Design review of a minibinder for an Rrf2 family transcriptional regulator

The binder covers a mostly helical surface of its target, an Rrf2 family transcriptional regulator from the Terrabacteria group. The patch joins the helix near the target's N-terminus to a later helix and the loop leading into it, and it exposes two tyrosines among basic and polar side chains. The effects on binding described here may be plausible, but structures and outcomes alike are computed and have not been measured.

Target sequence: MKLSTKMRYGTRAMLDLALRQSSEPISLKEVAERQNVSQRYLAQLMTSLQAAGLVRAVRGAKGGYELASPPEEITLRQIFEVLEGSEGFVDCTTYPGLCDKFDVCATQEIWARMYASCMQILEETSLADLARRVREKQAASAAMYHI

Starting binder, 71 residues: GPNDEFELDYDAFERFLAEHHPRLARRYRARKRAKGRRARTSAALFNIKMEVFDEEGQDLNAVILEWEAAQ

Predicted structure:
Amino acid sequence: MKLSTKMRYGTRAMLDLALRQSSEPISLKEVAERQNVSQRYLAQLMTSLQAAGLVRAVRGAKGGYELASPPEEITLRQIFEVLEGSEGFVDCTTYPGLCDKFDVCATQEIWARMYASCMQILEETSLADLARRVREKQAASAAMYHI
Amino acid sequence: GPNDEFELDYDAFERFLAEHHPRLARRYRARKRAKGRRARTSAALFNIKMEVFDEEGQDLNAVILEWEAAQ
Repeated sequence: MKLSTKMRYGTRAMLDLALRQSSEPISLKEVAERQNVSQRYLAQLMTSLQAAGLVRAVRGAKGGYELASPPEEITLRQIFEVLEGSEGFVDCTTYPGLCDKFDVCATQEIWARMYASCMQILEETSLADLARRVREKQAASAAMYHI
Repeated sequence: GPNDEFELDYDAFERFLAEHHPRLARRYRARKRAKGRRARTSAALFNIKMEVFDEEGQDLNAVILEWEAAQ
């Protein structure tokens, strides 16, 4: 299984918003600069995430983006399905009656199990879980620096 | 929307691709032709670039940043 650059940069952008939850939306430029992502690339990702209801765009001089739900309610599976799609690895897992060879069907069962396991990990992981991990890593780094 | 302000100079960027990433440029042009009228908006053209780069295991964002730094 290979994660696209869309998933990598999209998750980093969503995490950036989660770490900076405030009363004001966050500009595209701010996220792009912090995450080292071109503004055009990030804009394309945000369009998809907004269409799926994971972020809200706010217009005006103080405009920008904000999460559409609390970070604990946004799973990595939701982000994955927006940016990678919801289809499994192979057609047999999508259309169970179409497998016409037993050896092909048997190998497809393994791919379906791998996909289900990956989706379970993503479903069990929220943006809040990632934000907590970032803060834990920052705290560990600061403690080591003060030795 | 607020994203429309961040347009690429597509002619200049596509020339950069043809010079530095010729195989990706050829695949992008072929995909664009296959999509026909669906490839008319800036967003649609950018999505085709994202698809081609992802299929090739290449980082479109890194290439855009590379090009912007050379401007």

At the start, the binder's N-terminal loop lays Phe6 against target Leu28 and Gln39, and Leu8 against target Arg40. From its third helix, Phe46 and Met50 cover target Tyr41 and Gln44, while Asp54 engages target Thr5 and Lys6. Binder Asp59, in the next loop, meets target Arg8 and Tyr9, and the fourth helix runs along target Asn36 to Tyr41. Every change below is in the binder, and each trial is built on and compared with the best design so far, the incumbent.

Trial 1 combines M50D and I64L and is predicted to bind more weakly. In the third helix, Asp50 gains a hydrogen bond to target Tyr41 but gives up methionine's contact with target Gln44, while Leu64 in the fourth helix reaches Tyr41. The binder's backbone hydrogen bonds to target Arg40 and Gln44 disappear, as does the contact of its Phe46 with Arg40. These losses may outweigh several new contacts, and the starting design stays.

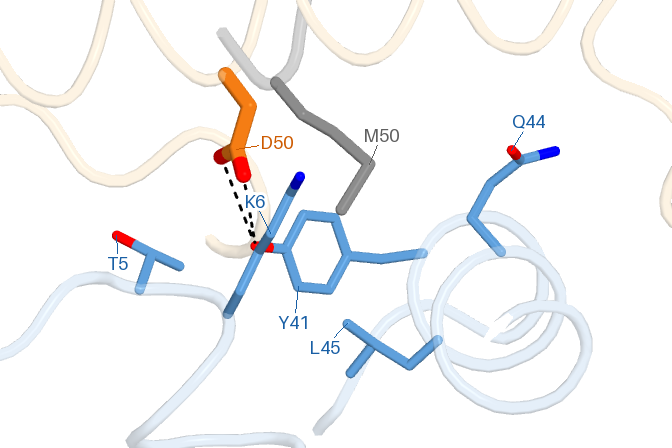
M50D beside target Lys6, Tyr41 and Gln44, with the old side chain gray, the new one orange and the target's residues blue. Each close-up shows one of several predicted models, with close polar atoms joined by dashes; only those that persist from model to model count as bonds in the text.

In trial 2, F46W with I64L is predicted to bind much more weakly. Trp46 keeps phenylalanine's contacts with target Tyr41 and Gln44 but misses Arg40. The same backbone hydrogen bonds go, and binder Met50 leaves Gln44. The larger ring may sit poorly among these neighbours, though its effect cannot be separated from that of Leu64.

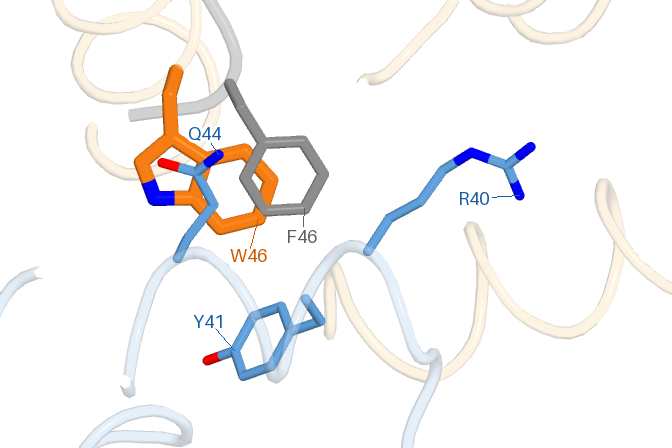
F46W with target Arg40, Tyr41 and Gln44.

Trial 3 makes L8M, F46W and M50D, and the design is predicted to bind more tightly. Trp46 now covers target Arg40, Tyr41 and Gln44, and Asp50 hydrogen-bonds to Tyr41 while lying against target Lys6. Met8 only grazes Arg40, but the backbone of binder Glu7 bonds to that residue. The two original backbone bonds are lost here too, so they appear dispensable. A short aspartate may leave room for the indole one helical turn away, although Met8 and the retained Ile64 could also matter. All three changes carry forward.

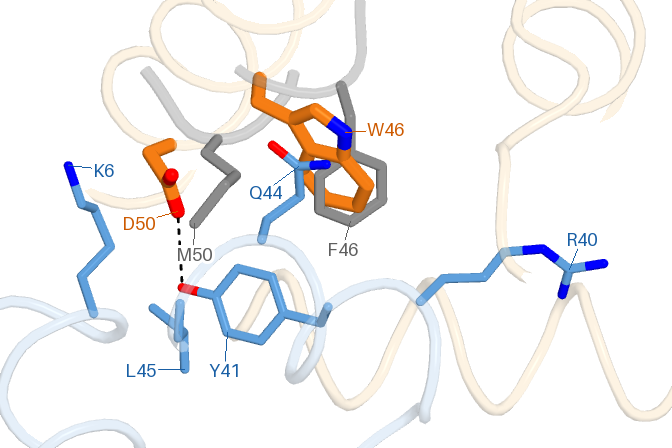
F46W and M50D with target Lys6, Arg40, Tyr41 and Gln44.

The changes of trial 4, L65F and E68N, are predicted to be severely damaging. No reliable bound arrangement emerges, so only the old contacts offer clues. In the incumbent, Leu65 rests on target Asn36 and Ser38, and Glu68 hydrogen-bonds to Ser38 and forms a salt bridge with target Arg40. Asparagine, shorter and neutral, cannot supply that charge pair.

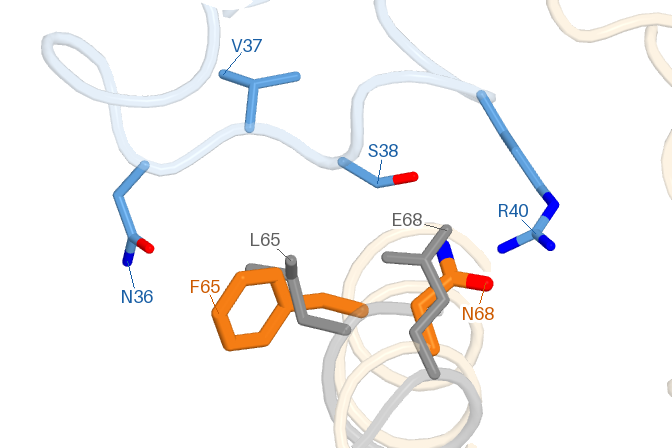
L65F and E68N laid onto the earlier design's pose, near target Asn36, Ser38 and Arg40.

With A62R and I64L, trial 5 is predicted to bind more weakly. Position 62 in the fourth helix makes no lasting target contact with either side chain, and Leu64 touches target Ser38 and Tyr41 as isoleucine does. Farther away, binder Asp54 loses its hold on target Ser4 and Thr5, which suggests a shift in how the binder sits.

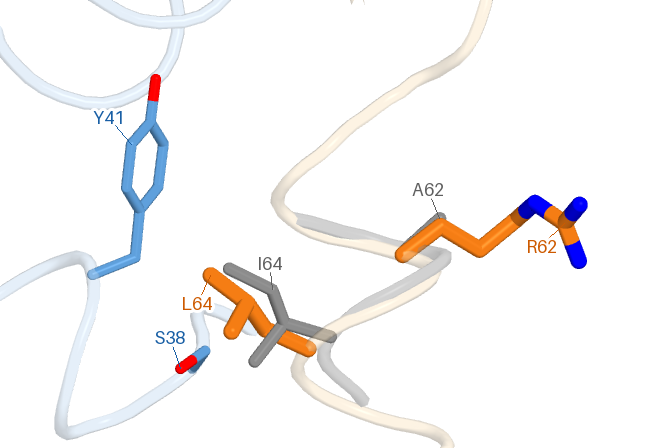
I64L and A62R, with target Ser38 and Tyr41.

Trial 6 pairs Q58E with I64L, a combination predicted to be damaging. Loop position 58 only brushes target Thr5 before and after, so the added charge finds no partner, and Leu64 keeps the same neighbours. The backbone bond from binder Glu7 to target Arg40 is lost, a possible cause but one distant from both changes.

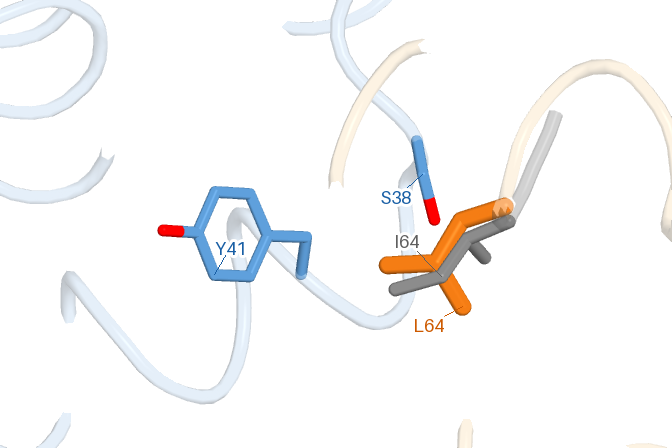
I64L next to target Ser38 and Tyr41.

Y10F and K35R, in trial 7, are predicted to be advantageous. These positions lie in the binder's first and second helices, and neither has a steady contact with the target before or after. Removing a hydroxyl and exchanging one basic group for another might help the binder's own fold, but the contacts do not explain the gain. Both changes enter the incumbent.

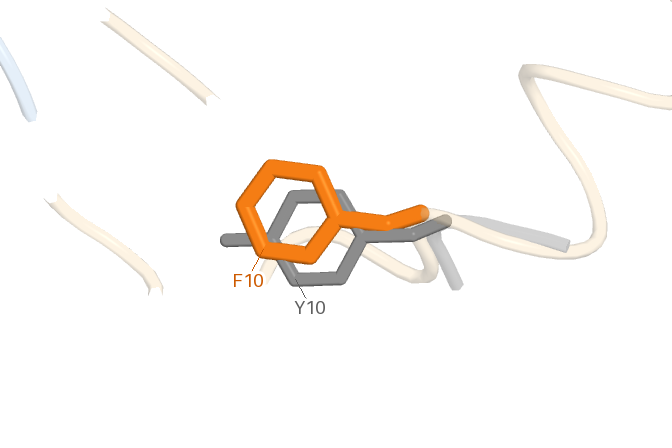
Y10F, with no target residue close enough to be drawn.

Trial 8 applies Q58E and I64L to this new incumbent, and the pair is predicted to be tolerated, leaving binding about the same. Contacts at both positions are unchanged. Binder Phe6 and Glu68 lose packing against target Arg40, while Glu68 packs more on target Ser38. The pair's earlier cost may therefore depend on the surrounding sequence. Neither change is kept.

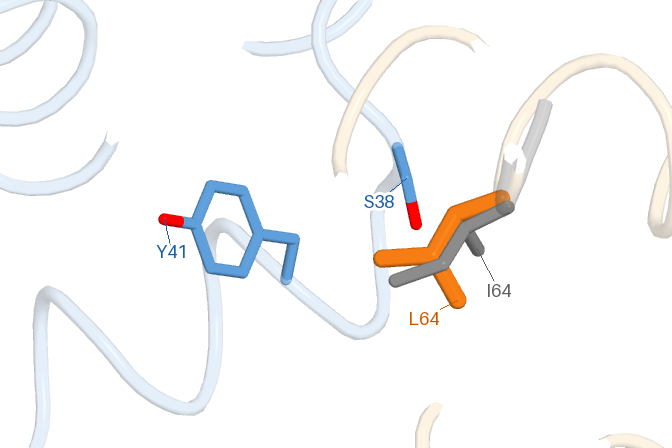
I64L alongside target Ser38 and Tyr41.

Trial 9 introduces G1D, W46N and I64V, and is predicted to bind far more weakly. The complex cannot be modelled with confidence. Binder Gly1 has no steady contact to lose, but the incumbent's Trp46 covers target Arg40, Tyr41 and Gln44 and by now also hydrogen-bonds to Gln44. Asparagine offers little of that surface, and valine shortens the side chain facing target Ser38 and Tyr41. Thinner cover on Tyr41 from both sides is a reasonable suspect.

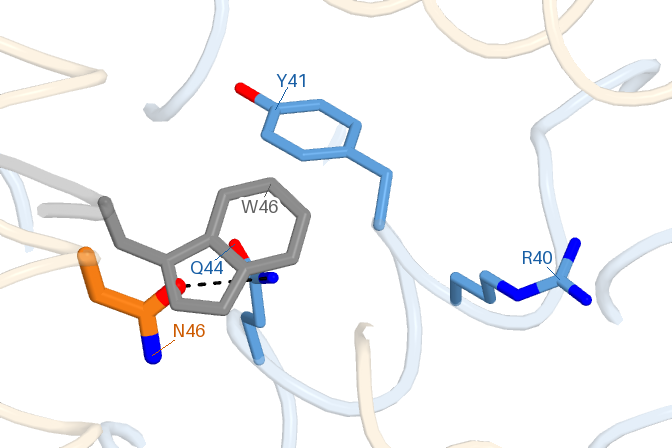
W46N with target Arg40, Tyr41 and Gln44.

For trial 10, M8N, D50A and E68R together are predicted to be highly damaging. Again the binder finds no dependable placement. Met8 has little contact to give up, but alanine cannot make the hydrogen bond from Asp50 to target Tyr41. Arginine at 68 puts a positive charge where glutamate pairs with target Arg40. Either the lost bond or charge repulsion could contribute.

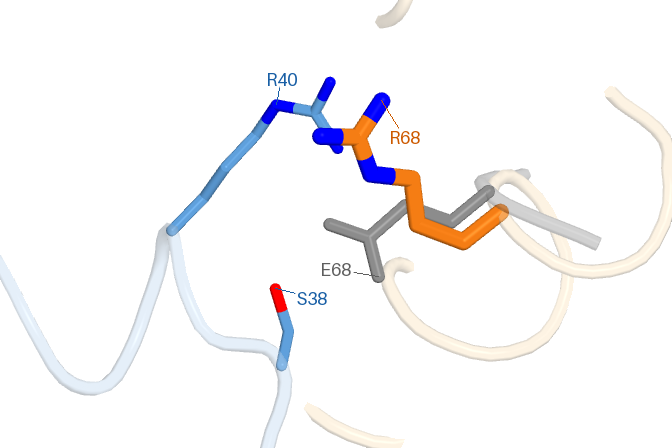
E68R laid onto the earlier design's pose, near target Ser38 and Arg40.

Trial 11, with F6L and K49L, is predicted to bind more tightly. In the N-terminal loop, Leu6 keeps the contact with target Gln39 and drops the one the incumbent's phenylalanine makes with Arg40. Position 49 has no steady target contact either way. Leucine there might stabilise the third helix, or a smaller residue at 6 might seat the loop better, but no added contact accounts for the result. Both are retained.

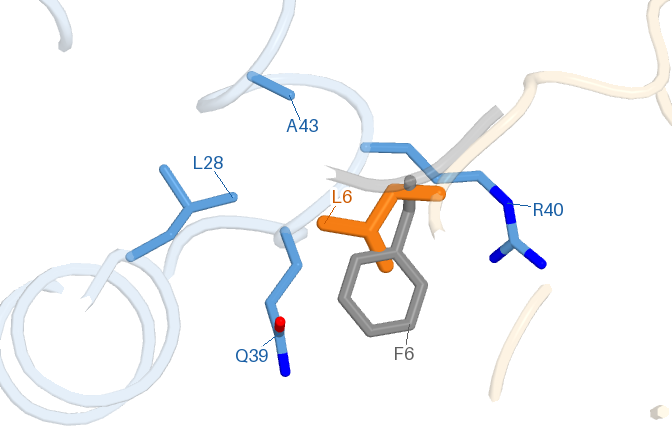
F6L with target Leu28, Gln39 and Arg40.

Trial 12 brings in L65Y, E68I and Q71M, which are predicted to be very damaging. The model yields no trustworthy complex. Tyrosine adds bulk where Leu65 meets target Asn36 and Ser38, and isoleucine can make neither of glutamate's polar links to target Ser38 and Arg40. The binder's terminal Gln71 hardly reaches Arg40, so its replacement seems the least likely cause.

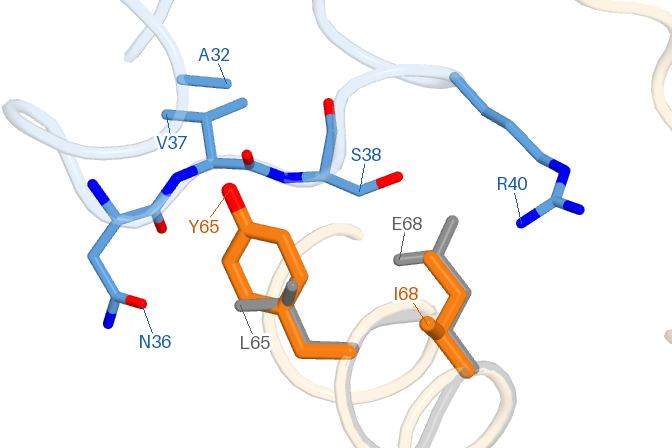
L65Y and E68I laid onto the earlier design's pose, near target Asn36, Ser38 and Arg40.

After Q58R and D59S in trial 13, the design is predicted to bind much more weakly. Asp59 forms a salt bridge with target Arg8 and a hydrogen bond with target Tyr9, whereas the small, neutral serine scarcely touches either. Binder Asp54 also loses a hydrogen bond to target Thr5. The missing carboxylate is the likeliest explanation, though Arg58, which merely grazes Thr5, adds positive charge near a basic patch.

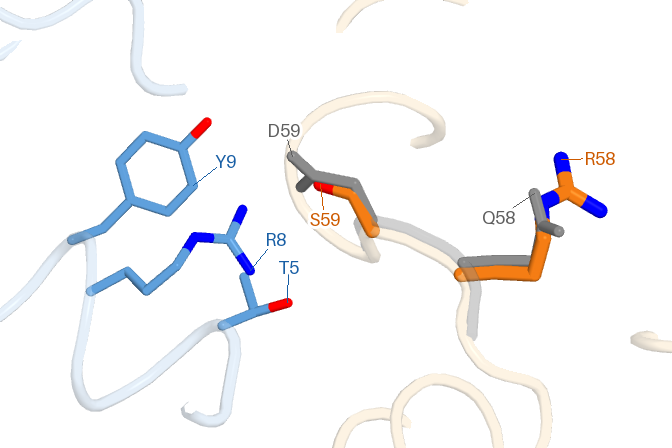
D59S and Q58R with target Thr5, Arg8 and Tyr9.

Trial 14 combines E7R, I64L and L65V, and is predicted to bind more weakly. Val65 still touches target Ser38 but, being shorter than leucine, no longer reaches Asn36. Leu64 keeps its partners, and binder Glu68 trades packing on target Arg40 for packing on Ser38. Position 7 stays at the fringe of Arg40, where reversing its charge may add to the cost.

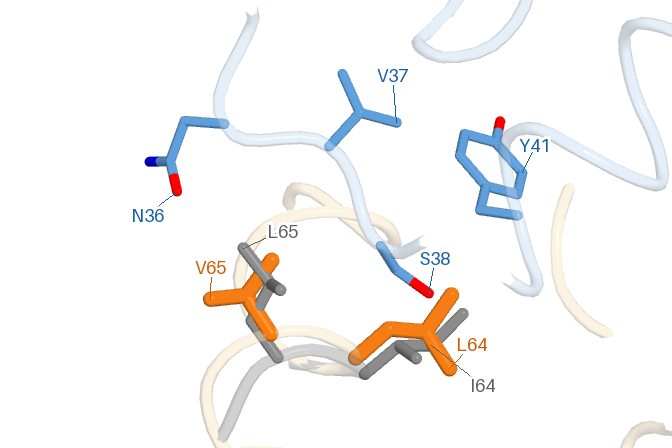
L65V and I64L with target Asn36, Ser38 and Tyr41.

P2N and W67F, the changes in trial 15, are predicted to be tolerated, with no clear gain or loss. Near the binder's N-terminus, Asn2 gives up a faint contact with target Arg59. In the fourth helix, Phe67 loses tryptophan's packing on target Arg40, while binder Met8 gains contact there and may compensate. The incumbent stands.

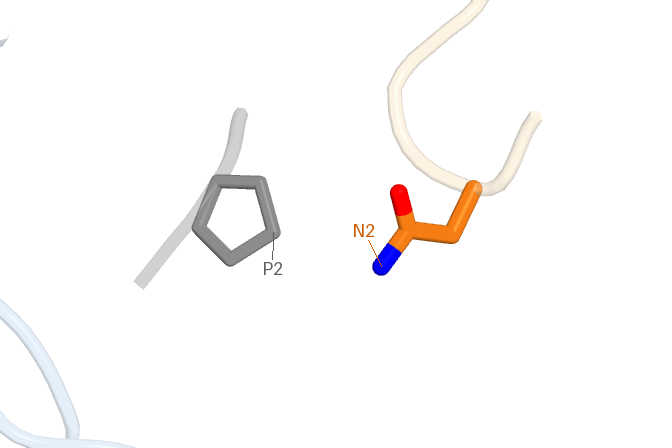
P2N with the old binder laid onto the new pose, and no target residue near enough to be drawn.

Trial 16 makes E7A, L60K and L65F, and is predicted to bind far more weakly. Ala7 remains marginal to target Arg40. Lys60 still lies on target Tyr41 but brings a charge to a hydrophobic contact, and Phe65 adds target Val37 to its neighbours. Binder Asp50 gains a salt bridge with target Lys6 but loses its bond to Tyr41, Trp46 slips off Arg40, and Asp54 loses its bond to the backbone of target Thr5. The new contacts seem to come at the expense of the central fit.

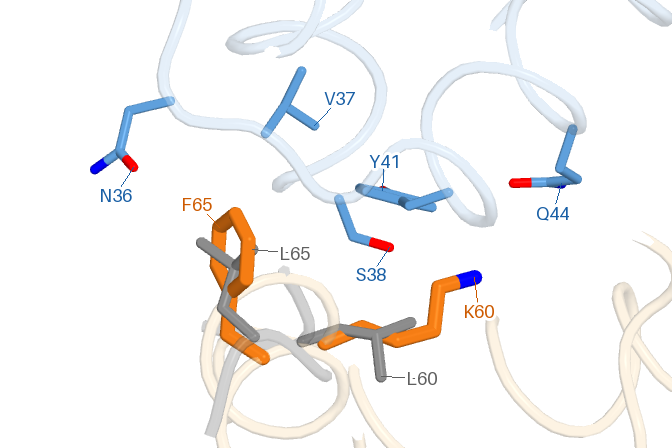
L65F and L60K with target Asn36, Val37, Ser38 and Tyr41.

In trial 17, L6F, R35K and W46F restore three starting residues and are predicted to be strongly damaging. Phe6 regains target Arg40, and Lys35 remains out of contact. Phe46 keeps target Tyr41 and Gln44, but it misses Arg40 and lacks the ring NH that can donate a hydrogen bond to Gln44. This supports tryptophan beside Asp50, although the other two reversions may share the blame.

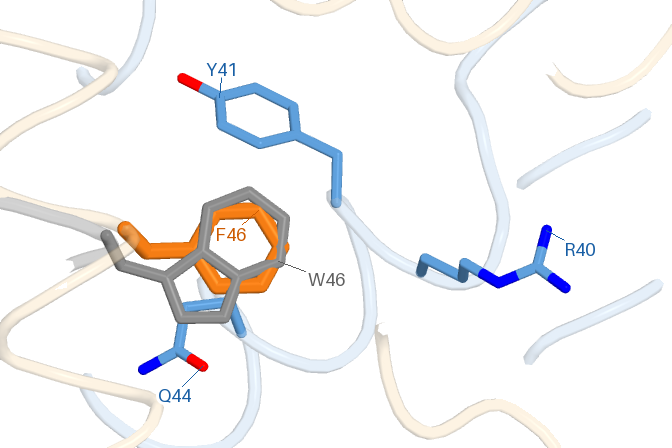
W46F with target Arg40, Tyr41 and Gln44.

Trial 18 joins L6R, D59S and E68R, and is predicted to bind much more weakly. No convincing docked structure results. Arginine replaces the leucine resting on target Gln39, and the carboxylates that pair with target Arg8 and Arg40 are both removed. Every change makes the binder more positive, which probably suits this basic surface poorly.

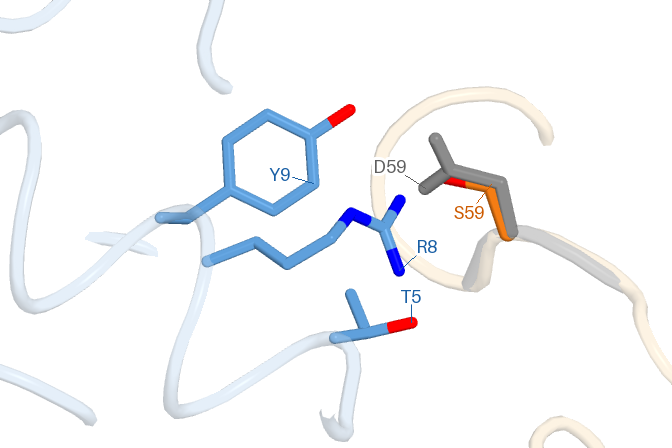
D59S laid onto the earlier design's pose, near target Thr5, Arg8 and Tyr9.

The best design overall is that of trial 11, carrying F6L, L8M, Y10F, K35R, F46W, K49L and M50D. It is predicted to bind far more tightly than the start, with a confidently modelled interface.

Final binder: GPNDELEMDFDAFERFLAEHHPRLARRYRARKRARGRRARTSAALWNILDEVFDEEGQDLNAVILEWEAAQ

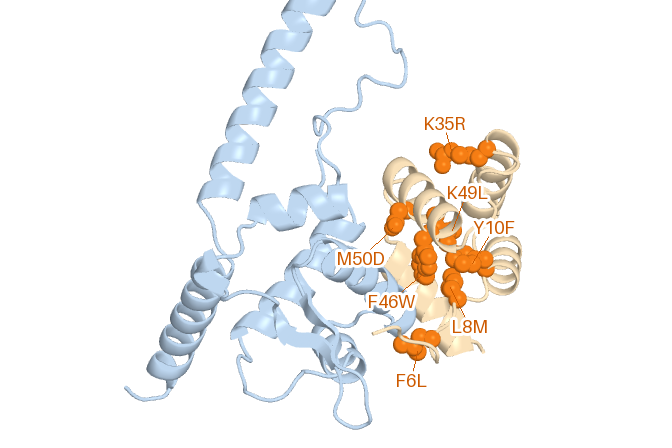
The whole final complex, with the target pale blue, the binder pale orange and the side chains that differ from the start as orange spheres.

The predictions favor a binder that surrounds target Tyr41 with hydrophobic side chains and answers the nearby positive charges with acids. At the centre, they favor tryptophan at binder position 46, spanning target Arg40, Tyr41 and Gln44, together with aspartate at 50 bonding to Tyr41. Binder Leu60 and Ile64 complete that cover, Leu65 fits against target Asn36 and Ser38, and Leu6 suffices at target Gln39. Among the polar contacts, binder Asp59 pairs with target Arg8 and Tyr9, and Glu68 with target Ser38 and Arg40. Binder Asp54 holds target Thr5, and Asn61 bonds to target Tyr9 and the backbone of Asn36 and Ser38, though neither binder position is varied in these trials.

The predictions disfavor removing the acids at 59 or 68, shrinking Trp46, putting lysine at 60, and replacing Leu65 with an aromatic residue or valine. Leucine at 64 never appears in an improved design, while the contact from Trp67 looks dispensable. Because every trial makes several changes, these preferences are inferences about combinations, and residues that never steadily touch the target can also affect the predicted binding.